# Antibody variants against a HigA2-like protein from Nocardia

The target, a HigA2-like helix-turn-helix domain-containing protein: MWEAITDSPEEAERLRVWADALDAVLARIDELELTPAQAAERLGVSRSRIYEMRAGKQGVYSLERLIGFGARLGLHTHLSMRKTA

The starting binder, an antibody Fv: VH: EVQLLESGGGLVQPGGSLRLSCAASGFTEDVIGESWVRQAPGKGLEWVSSIRWLSGSTYYADSVKGRFTISRDNSKNTLYLQMNSLRAEDTAVYYCARYSVNEGSPNPYKAVWGQGTTVTVSS VL: QAVLTQPASLSASPGASASLTCTLRSGISVGNYVIYWYQQKPGSPPQYLLRYFSDSNKQQGSGVPSRFSGSKDASANAGILLISGLQSEDEADYYCMIRHGNDWVFGGGTKLTVL

Here is the predicted structure of the unmutated complex.
């Protein structure tokens, strides 16, 4: 059985944006000093999901969900794409 | 309850390197992250770097990016700051800090600071 | 520009009150941030005093007298540290701090003199 290396430019870009979104959500939870229980309640998720987010666990939530979490925490998402020089 | 003790400061020439350590005593449950903050002589406080406890994600002030590396050894309960390509403006007292949340406490969020270690970059 | 601005110095008499301001730059709103306050005396590390988000979300540091309190002035876009009943031992440098994204951001500090 082969272990695939899937480090395509497209997947790398998706993971970078996903990681940036996760970092913003976690930073906001910290700024507001929400406990795991309070964050879970605010986001409508389990407490265990908060610990998974803090661990950076991939594949548990989509970028779309992270954007929604940001909105519940008072973040406004701004997306821009720029040409390389 | 948790105490942080910095070490590894000293006198170094410009372009040199130092490794700072921050040894923690106490339990490591509920840690969100740890940080380095510095204070140049006669100046204010400046954040240097942070690391998230579980994910290991690292963050740096622009003034130190590419030169400093924050890391942690959980088996030794010790935070590190590897400082390379040191400049005169890096001269400061360096403090470490730990930020934690404990839902069982009436004041769940806690920050603990060390006493500082002095770095002098001088020719 | 500086994210947080504090006046460099402030003087007040013993027994009076001092109001130390921490102004956020335009583009960010004080209502969105927990404002942390630290006291530093010469030759010592900074000491945590208190933090303030709202009247229902604030914390006094351990052993910090109740004459220290936090608030916000939304119209000035500023966090406020109020020290009432000033005592000579309150003479110190005072720093505000916020978490902005993943960064910690400090104000430049205010030197409080008690005359």

The site spans helical and loop residues of the target between Asp23 and Gly56. In the starting design, heavy CDR-H3 lies along target Glu33 to Ala37 and reaches Arg47, while CDR-H2 meets target Asp23, Leu26, Asp30, Arg54 and Ala55. The light chain touches target Arg28 and the stretch from Asp30 to Glu33.

All structures and binding effects here are computed, not measured. Binder residues are marked heavy or light and numbered sequentially along each chain. Each variant makes one replacement in the parent sequence, the best design so far, and is compared with it.

## Heavy Gly33→Lys

With heavy Gly33→Lys, is the binder predicted to hold the target more firmly? Yes, more firmly.

Glycine at this CDR-H1 position has no side chain and makes no lasting contact with the target. Lysine reaches target Asp30 and forms a salt bridge, and this added charge pair probably explains the gain. Heavy Lys33 joins the parent sequence.

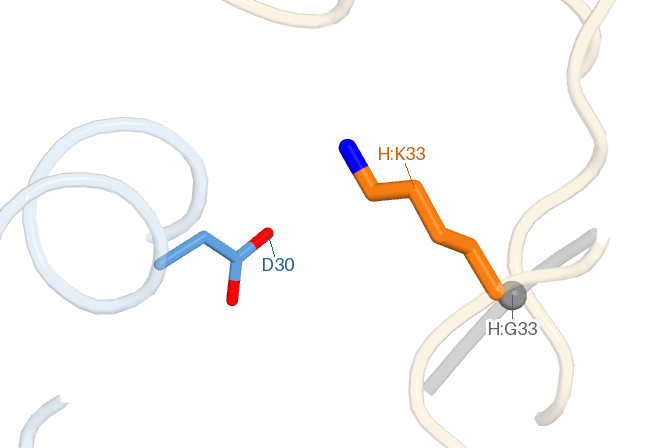
Heavy Gly33→Lys beside target Asp30, with the old residue in gray, the new one in orange and the target's in blue. Each close-up shows one of several predicted models, with close polar atoms joined by dashes; the discussion ignores those that don't recur across predictions.

## Heavy Lys33→Ala

Is the heavy Lys33→Ala variant predicted to be better, worse or tied? Worse.

Alanine is short and uncharged, and the salt bridge to target Asp30 disappears. Heavy Tyr99 gains packing against target Glu33, apparently too little to compensate. With both glycine and alanine trailing lysine, a long, positive side chain seems to be what suits this spot. The parent sequence keeps lysine.

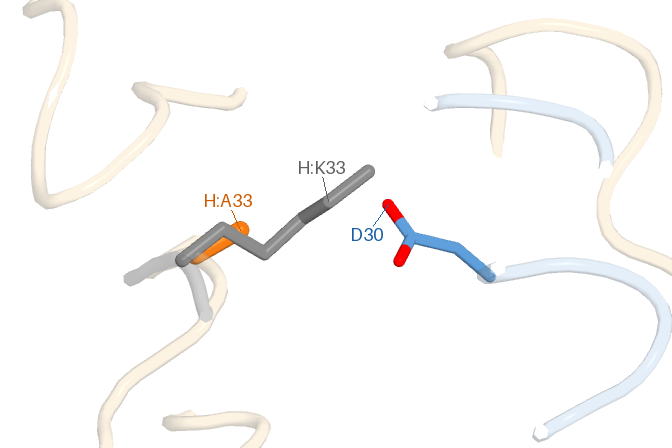
Heavy Lys33→Ala with target Asp30.

## Light Arg99→Leu

Does light Arg99→Leu enhance the computed affinity, reduce it or act neutrally? It is neutral.

In the current parent sequence, this CDR-L3 arginine rests against target Asp30 and forms a salt bridge with target Glu33. Leucine gives up the bridge but lies against both target Asp30 and Glu31, so the new packing may offset the lost charge pair. The replacement is not carried forward.

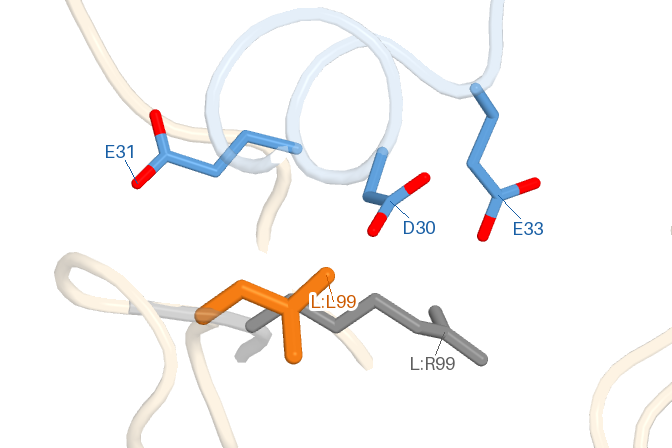
Light Arg99→Leu with target Asp30, Glu31 and Glu33.

## Heavy Asp30→Tyr

Does heavy Asp30→Tyr strengthen predicted binding? No, it weakens it greatly.

The binder's own Asp30, in CDR-H1, hydrogen-bonds to target Tyr51 and packs against it, whereas tyrosine finds no stable contact. The losses spread to the bridge from heavy Lys33 to target Asp30, the packing of heavy Leu54 against target Ala55, and the hydrogen bond from heavy Glu103 to target Thr35. This suggests that the bulky ring changes how the heavy chain sits. Aspartate stays.

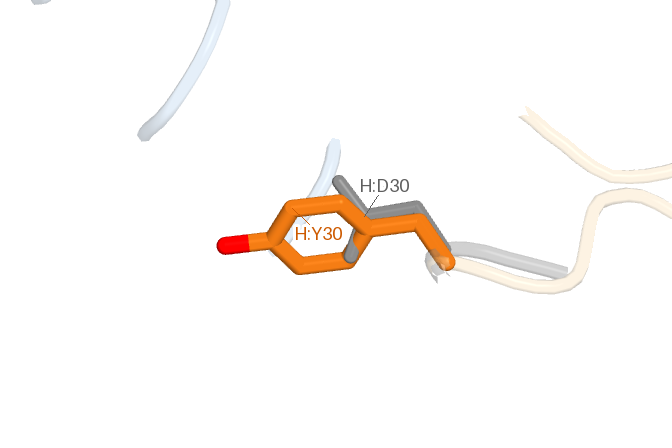
Heavy Asp30→Tyr, with the old binder laid onto the new pose and no target residue near enough to draw.

## Heavy Glu103→Met

Can heavy Glu103→Met be expected to benefit engagement of the target? No, it is predicted to be severely detrimental.

This CDR-H3 glutamate forms a salt bridge with target Arg47, hydrogen-bonds to target Thr35 and the backbone of Ala37, and fits against target Thr35 through Ala37. Methionine is similar in length but lacks the carboxylate behind those polar contacts, a likely reason for the drop. The variant cannot be placed reliably on the target, so its contacts are unknown. Glutamate is retained.

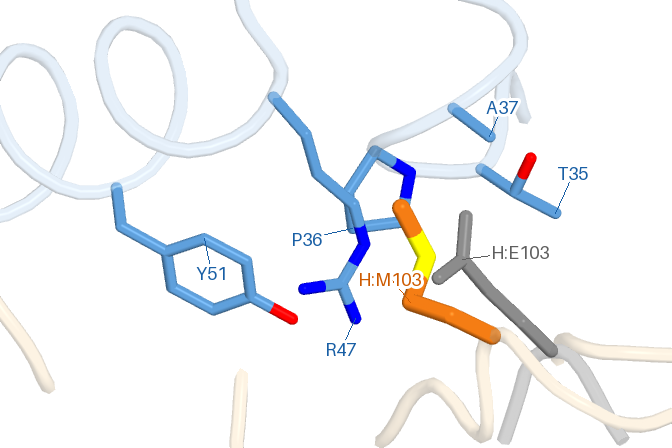
Heavy Glu103→Met laid onto the earlier design's pose, with target Thr35, Pro36, Ala37, Arg47 and Tyr51.

## Light His100→Leu

Would light His100→Leu give the binder a firmer modelled hold on the target? Yes, a firmer one.

Histidine at this CDR-L3 position only grazes target Glu31, and the same is true of leucine. The contacts therefore do not explain the gain, though an effect on the loop's own shape is possible. Light Leu100 enters the parent sequence alongside heavy Lys33.

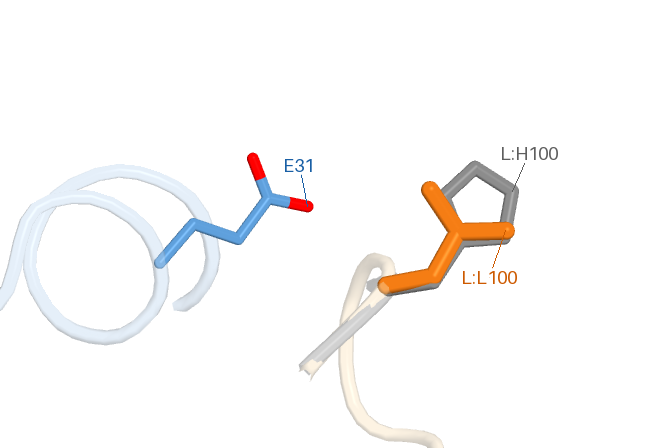
Light His100→Leu with target Glu31.

## Heavy Tyr109→Phe

Better, worse or a tie: what is the prediction for heavy Tyr109→Phe? Better.

The CDR-H3 tyrosine lies against target Glu33, Leu34 and Thr35 and hydrogen-bonds to the backbone of Leu34. Phenylalanine keeps the packing and loses the bond. A hydroxyl must shed water to enter an interface, and this one's bond may not repay that cost, leaving the ring as the useful part. Heavy Phe109 is carried forward.

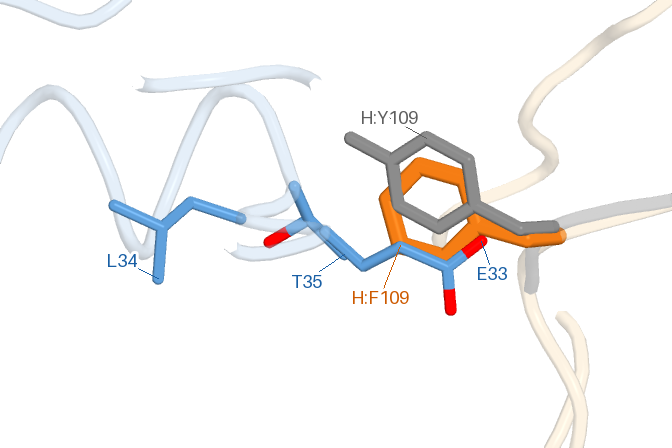
Heavy Tyr109→Phe with target Glu33, Leu34 and Thr35.

## Heavy Ala111→Leu

Is heavy Ala111→Leu predicted to be affinity-enhancing, affinity-reducing or neutral? Neutral.

Neither alanine nor leucine makes a persistent contact with the target from this CDR-H3 position. The extra hydrophobic bulk seems to be tolerated but has no target surface to work on. The parent sequence is unchanged.

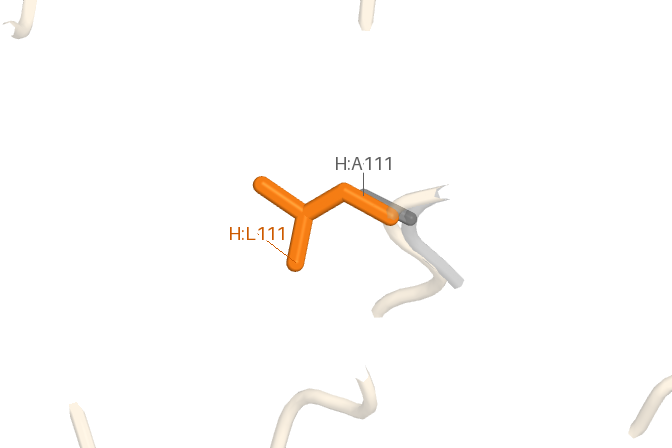
Heavy Ala111→Leu, with no target residue close enough to show.

## Heavy Val101→Phe

Does heavy Val101→Phe make the computed binding stronger? No, it becomes weaker.

Valine in CDR-H3 nestles against target Thr35 and Pro36, while phenylalanine touches only Pro36. Over in CDR-H1, heavy Asp30 loses its packing with target Tyr51 and its salt bridge with target Arg54, and heavy Val31 loses its backbone hydrogen bond to that arginine. The ring is probably too large for the space and disturbs the neighbouring loop's fit. Valine stays.

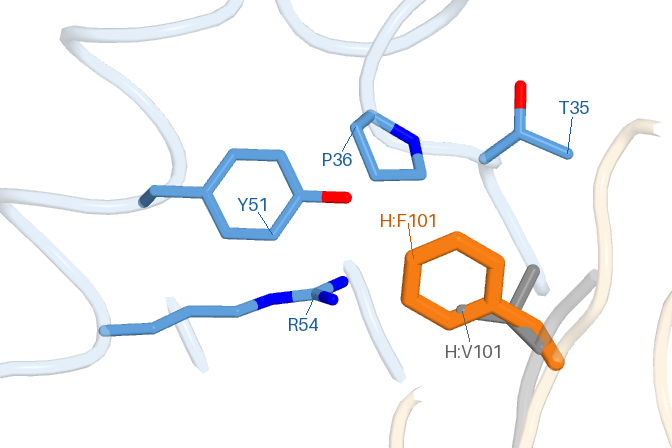
Heavy Val101→Phe with target Thr35, Pro36, Tyr51 and Arg54.

## Heavy Glu103→Gln

Can heavy Glu103→Gln be regarded as beneficial for modelled binding? No, it is highly detrimental.

Glutamine has nearly the shape of glutamate and could in principle still hydrogen-bond to target Thr35 and Ala37, but it cannot form the salt bridge with target Arg47. No dependable arrangement of the complex emerges. So large an effect from so small a change points to the negative charge as the important feature. The parent sequence keeps glutamate.

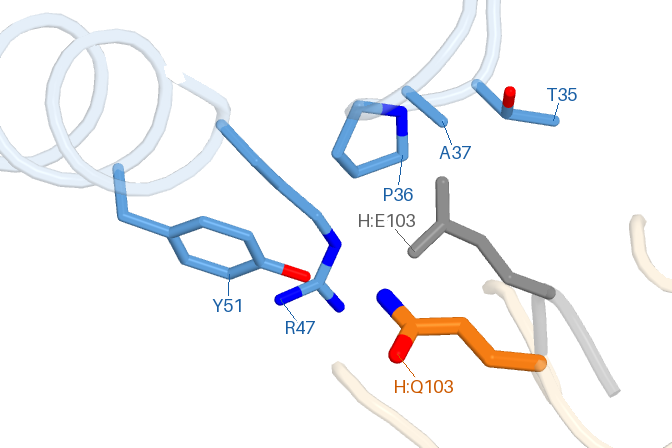
Heavy Glu103→Gln laid onto the earlier design's pose, with target Thr35, Pro36, Ala37, Arg47 and Tyr51.

## Light Asn102→His

With light Asn102→His, is the binder expected to grip the target more firmly? No, less firmly.

Asparagine in CDR-L3 hydrogen-bonds to target Asp23. Histidine exchanges that bond for packing against target Asp23 and Ala27. Meanwhile, target Arg54 loses its salt bridge with heavy Asp30 and its hydrogen bond with the heavy Val31 backbone. The small amide seems to suit the acidic partner better than a ring, which may nudge the whole binder. Asparagine is retained.

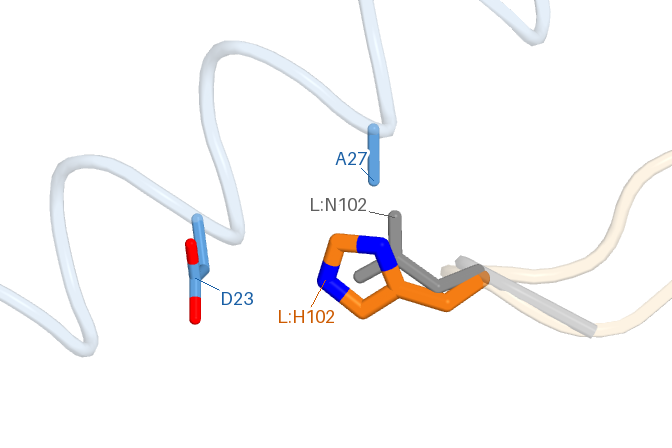
Light Asn102→His with target Asp23 and Ala27.

## Heavy Glu103→Tyr

Does the heavy Glu103→Tyr variant come out better, worse or tied in the prediction? Far worse.

Tyrosine puts a large, neutral ring where the carboxylate meets target Thr35, Ala37 and Arg47, and the modelled complex is too uncertain to read contacts from. Methionine, glutamine and tyrosine differ in shape and polarity, yet all fare badly, so their shared lack of charge is the simplest explanation. Glutamate again stays.

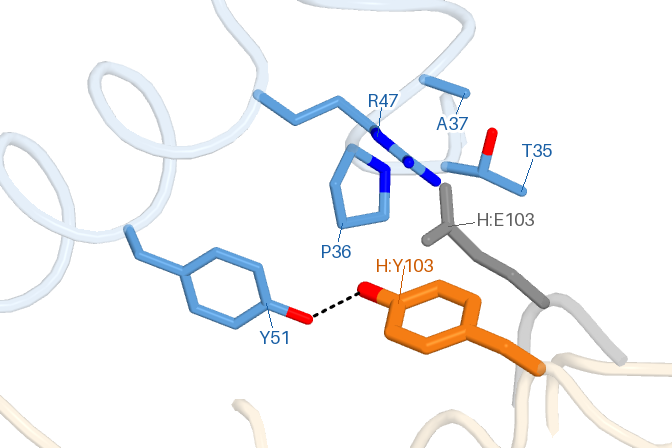
Heavy Glu103→Tyr with target Thr35, Pro36, Ala37, Arg47 and Tyr51.

## Heavy Ser57→Leu

Does heavy Ser57→Leu raise the expected affinity, lower it or leave it alone? It leaves it about the same.

Serine at this CDR-H2 position has no regular partner on the target. Leucine just brushes target Asp23, a poor match for a hydrophobic side chain, and heavy Glu103 loses its hydrogen bond to target Thr35. These changes appear to have little net effect, and the replacement is not adopted.

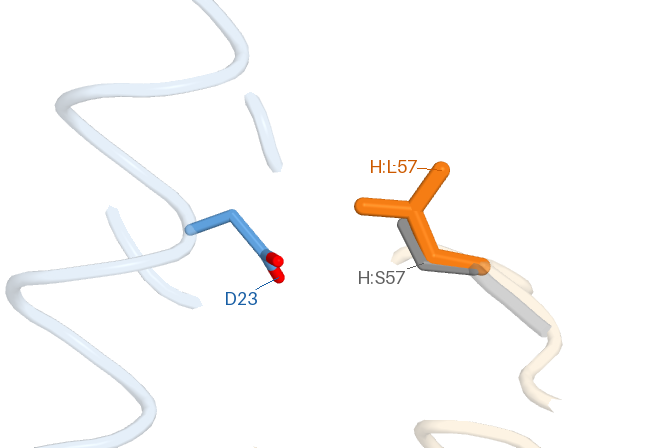
Heavy Ser57→Leu with target Asp23.

## Light Arg99→Leu in the current parent sequence

Does light Arg99→Leu strengthen predicted binding now that light Leu100 and heavy Phe109 are present? No, it weakens it.

Here arginine lies against target Glu31, and leucine against target Asp30 and Glu31. Heavy Tyr99 gains packing with target Glu33, but heavy Asp30 loses its salt bridge with target Arg54, which may account for the decline. The same replacement was neutral earlier, so its effect seems to depend on the surrounding sequence. Arginine stays.

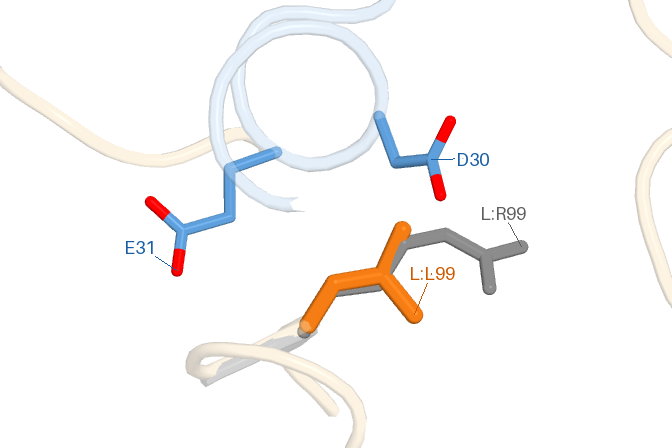
Light Arg99→Leu with target Asp30 and Glu31.

## Heavy Ser55→Phe

Is heavy Ser55→Phe beneficial for predicted engagement of the target? No, it is strongly detrimental.

This small CDR-H2 serine sits against target Ala55, where there is probably no room for a phenyl ring. Crowding remains an inference, because the variant yields no trustworthy model of the complex. The parent sequence keeps serine.

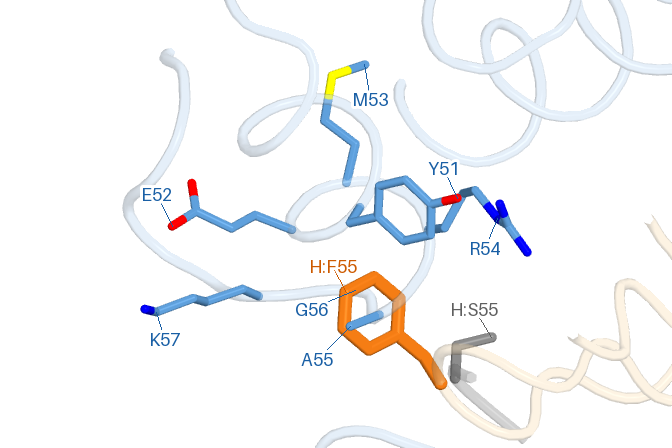
Heavy Ser55→Phe laid onto the earlier design's pose, with target residues Tyr51 through Lys57.

## Heavy Gly33→Lys / heavy Tyr109→Phe / light His100→Leu

The best design overall carries these three replacements. It is predicted to bind far better than the start, and its interface is modelled with confidence.

Its sequence: VH: EVQLLESGGGLVQPGGSLRLSCAASGFTEDVIKESWVRQAPGKGLEWVSSIRWLSGSTYYADSVKGRFTISRDNSKNTLYLQMNSLRAEDTAVYYCARYSVNEGSPNPFKAVWGQGTTVTVSS VL: QAVLTQPASLSASPGASASLTCTLRSGISVGNYVIYWYQQKPGSPPQYLLRYFSDSNKQQGSGVPSRFSGSKDASANAGILLISGLQSEDEADYYCMIRLGNDWVFGGGTKLTVL

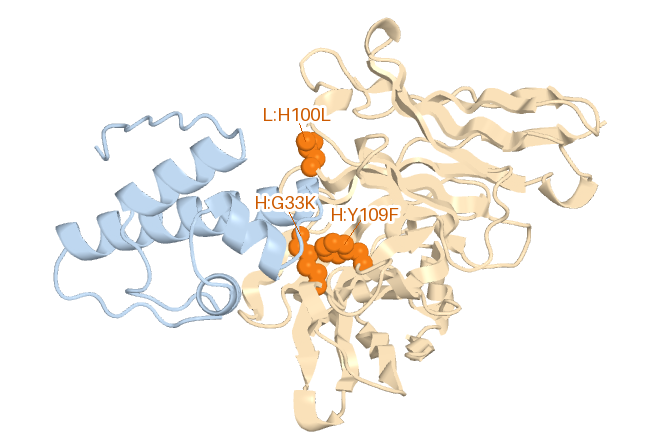
The whole final complex, with the target in pale blue, the binder in pale orange and the side chains that differ from the start as orange spheres.

## What this target wants from a binder

The predictions favor matched charges at specific places. On the acidic side of the binder, heavy Glu103 meets target Arg47, Thr35 and Ala37, and heavy Asp30 meets target Tyr51 and Arg54. A long, positive side chain at heavy position 33 joins heavy Arg52 in pairing with target Asp30. Light Arg51 likewise pairs with target Glu33, although neither of these arginines is varied here.

Along target Glu33 to Pro36, the predictions favor close nonpolar packing, with phenylalanine at heavy 109 and compact valine at heavy 101. In CDR-L3 they favor asparagine at light 102 for its hydrogen bond to target Asp23, arginine at light 99 in the final context, and leucine at light 100 for reasons the contacts leave open.

They argue against removing the charge at heavy 103 or heavy 33, and against placing aromatic rings at heavy 30, 55 or 101. Leucine at heavy 57 or 111, where the target is largely out of reach, brings no predicted gain.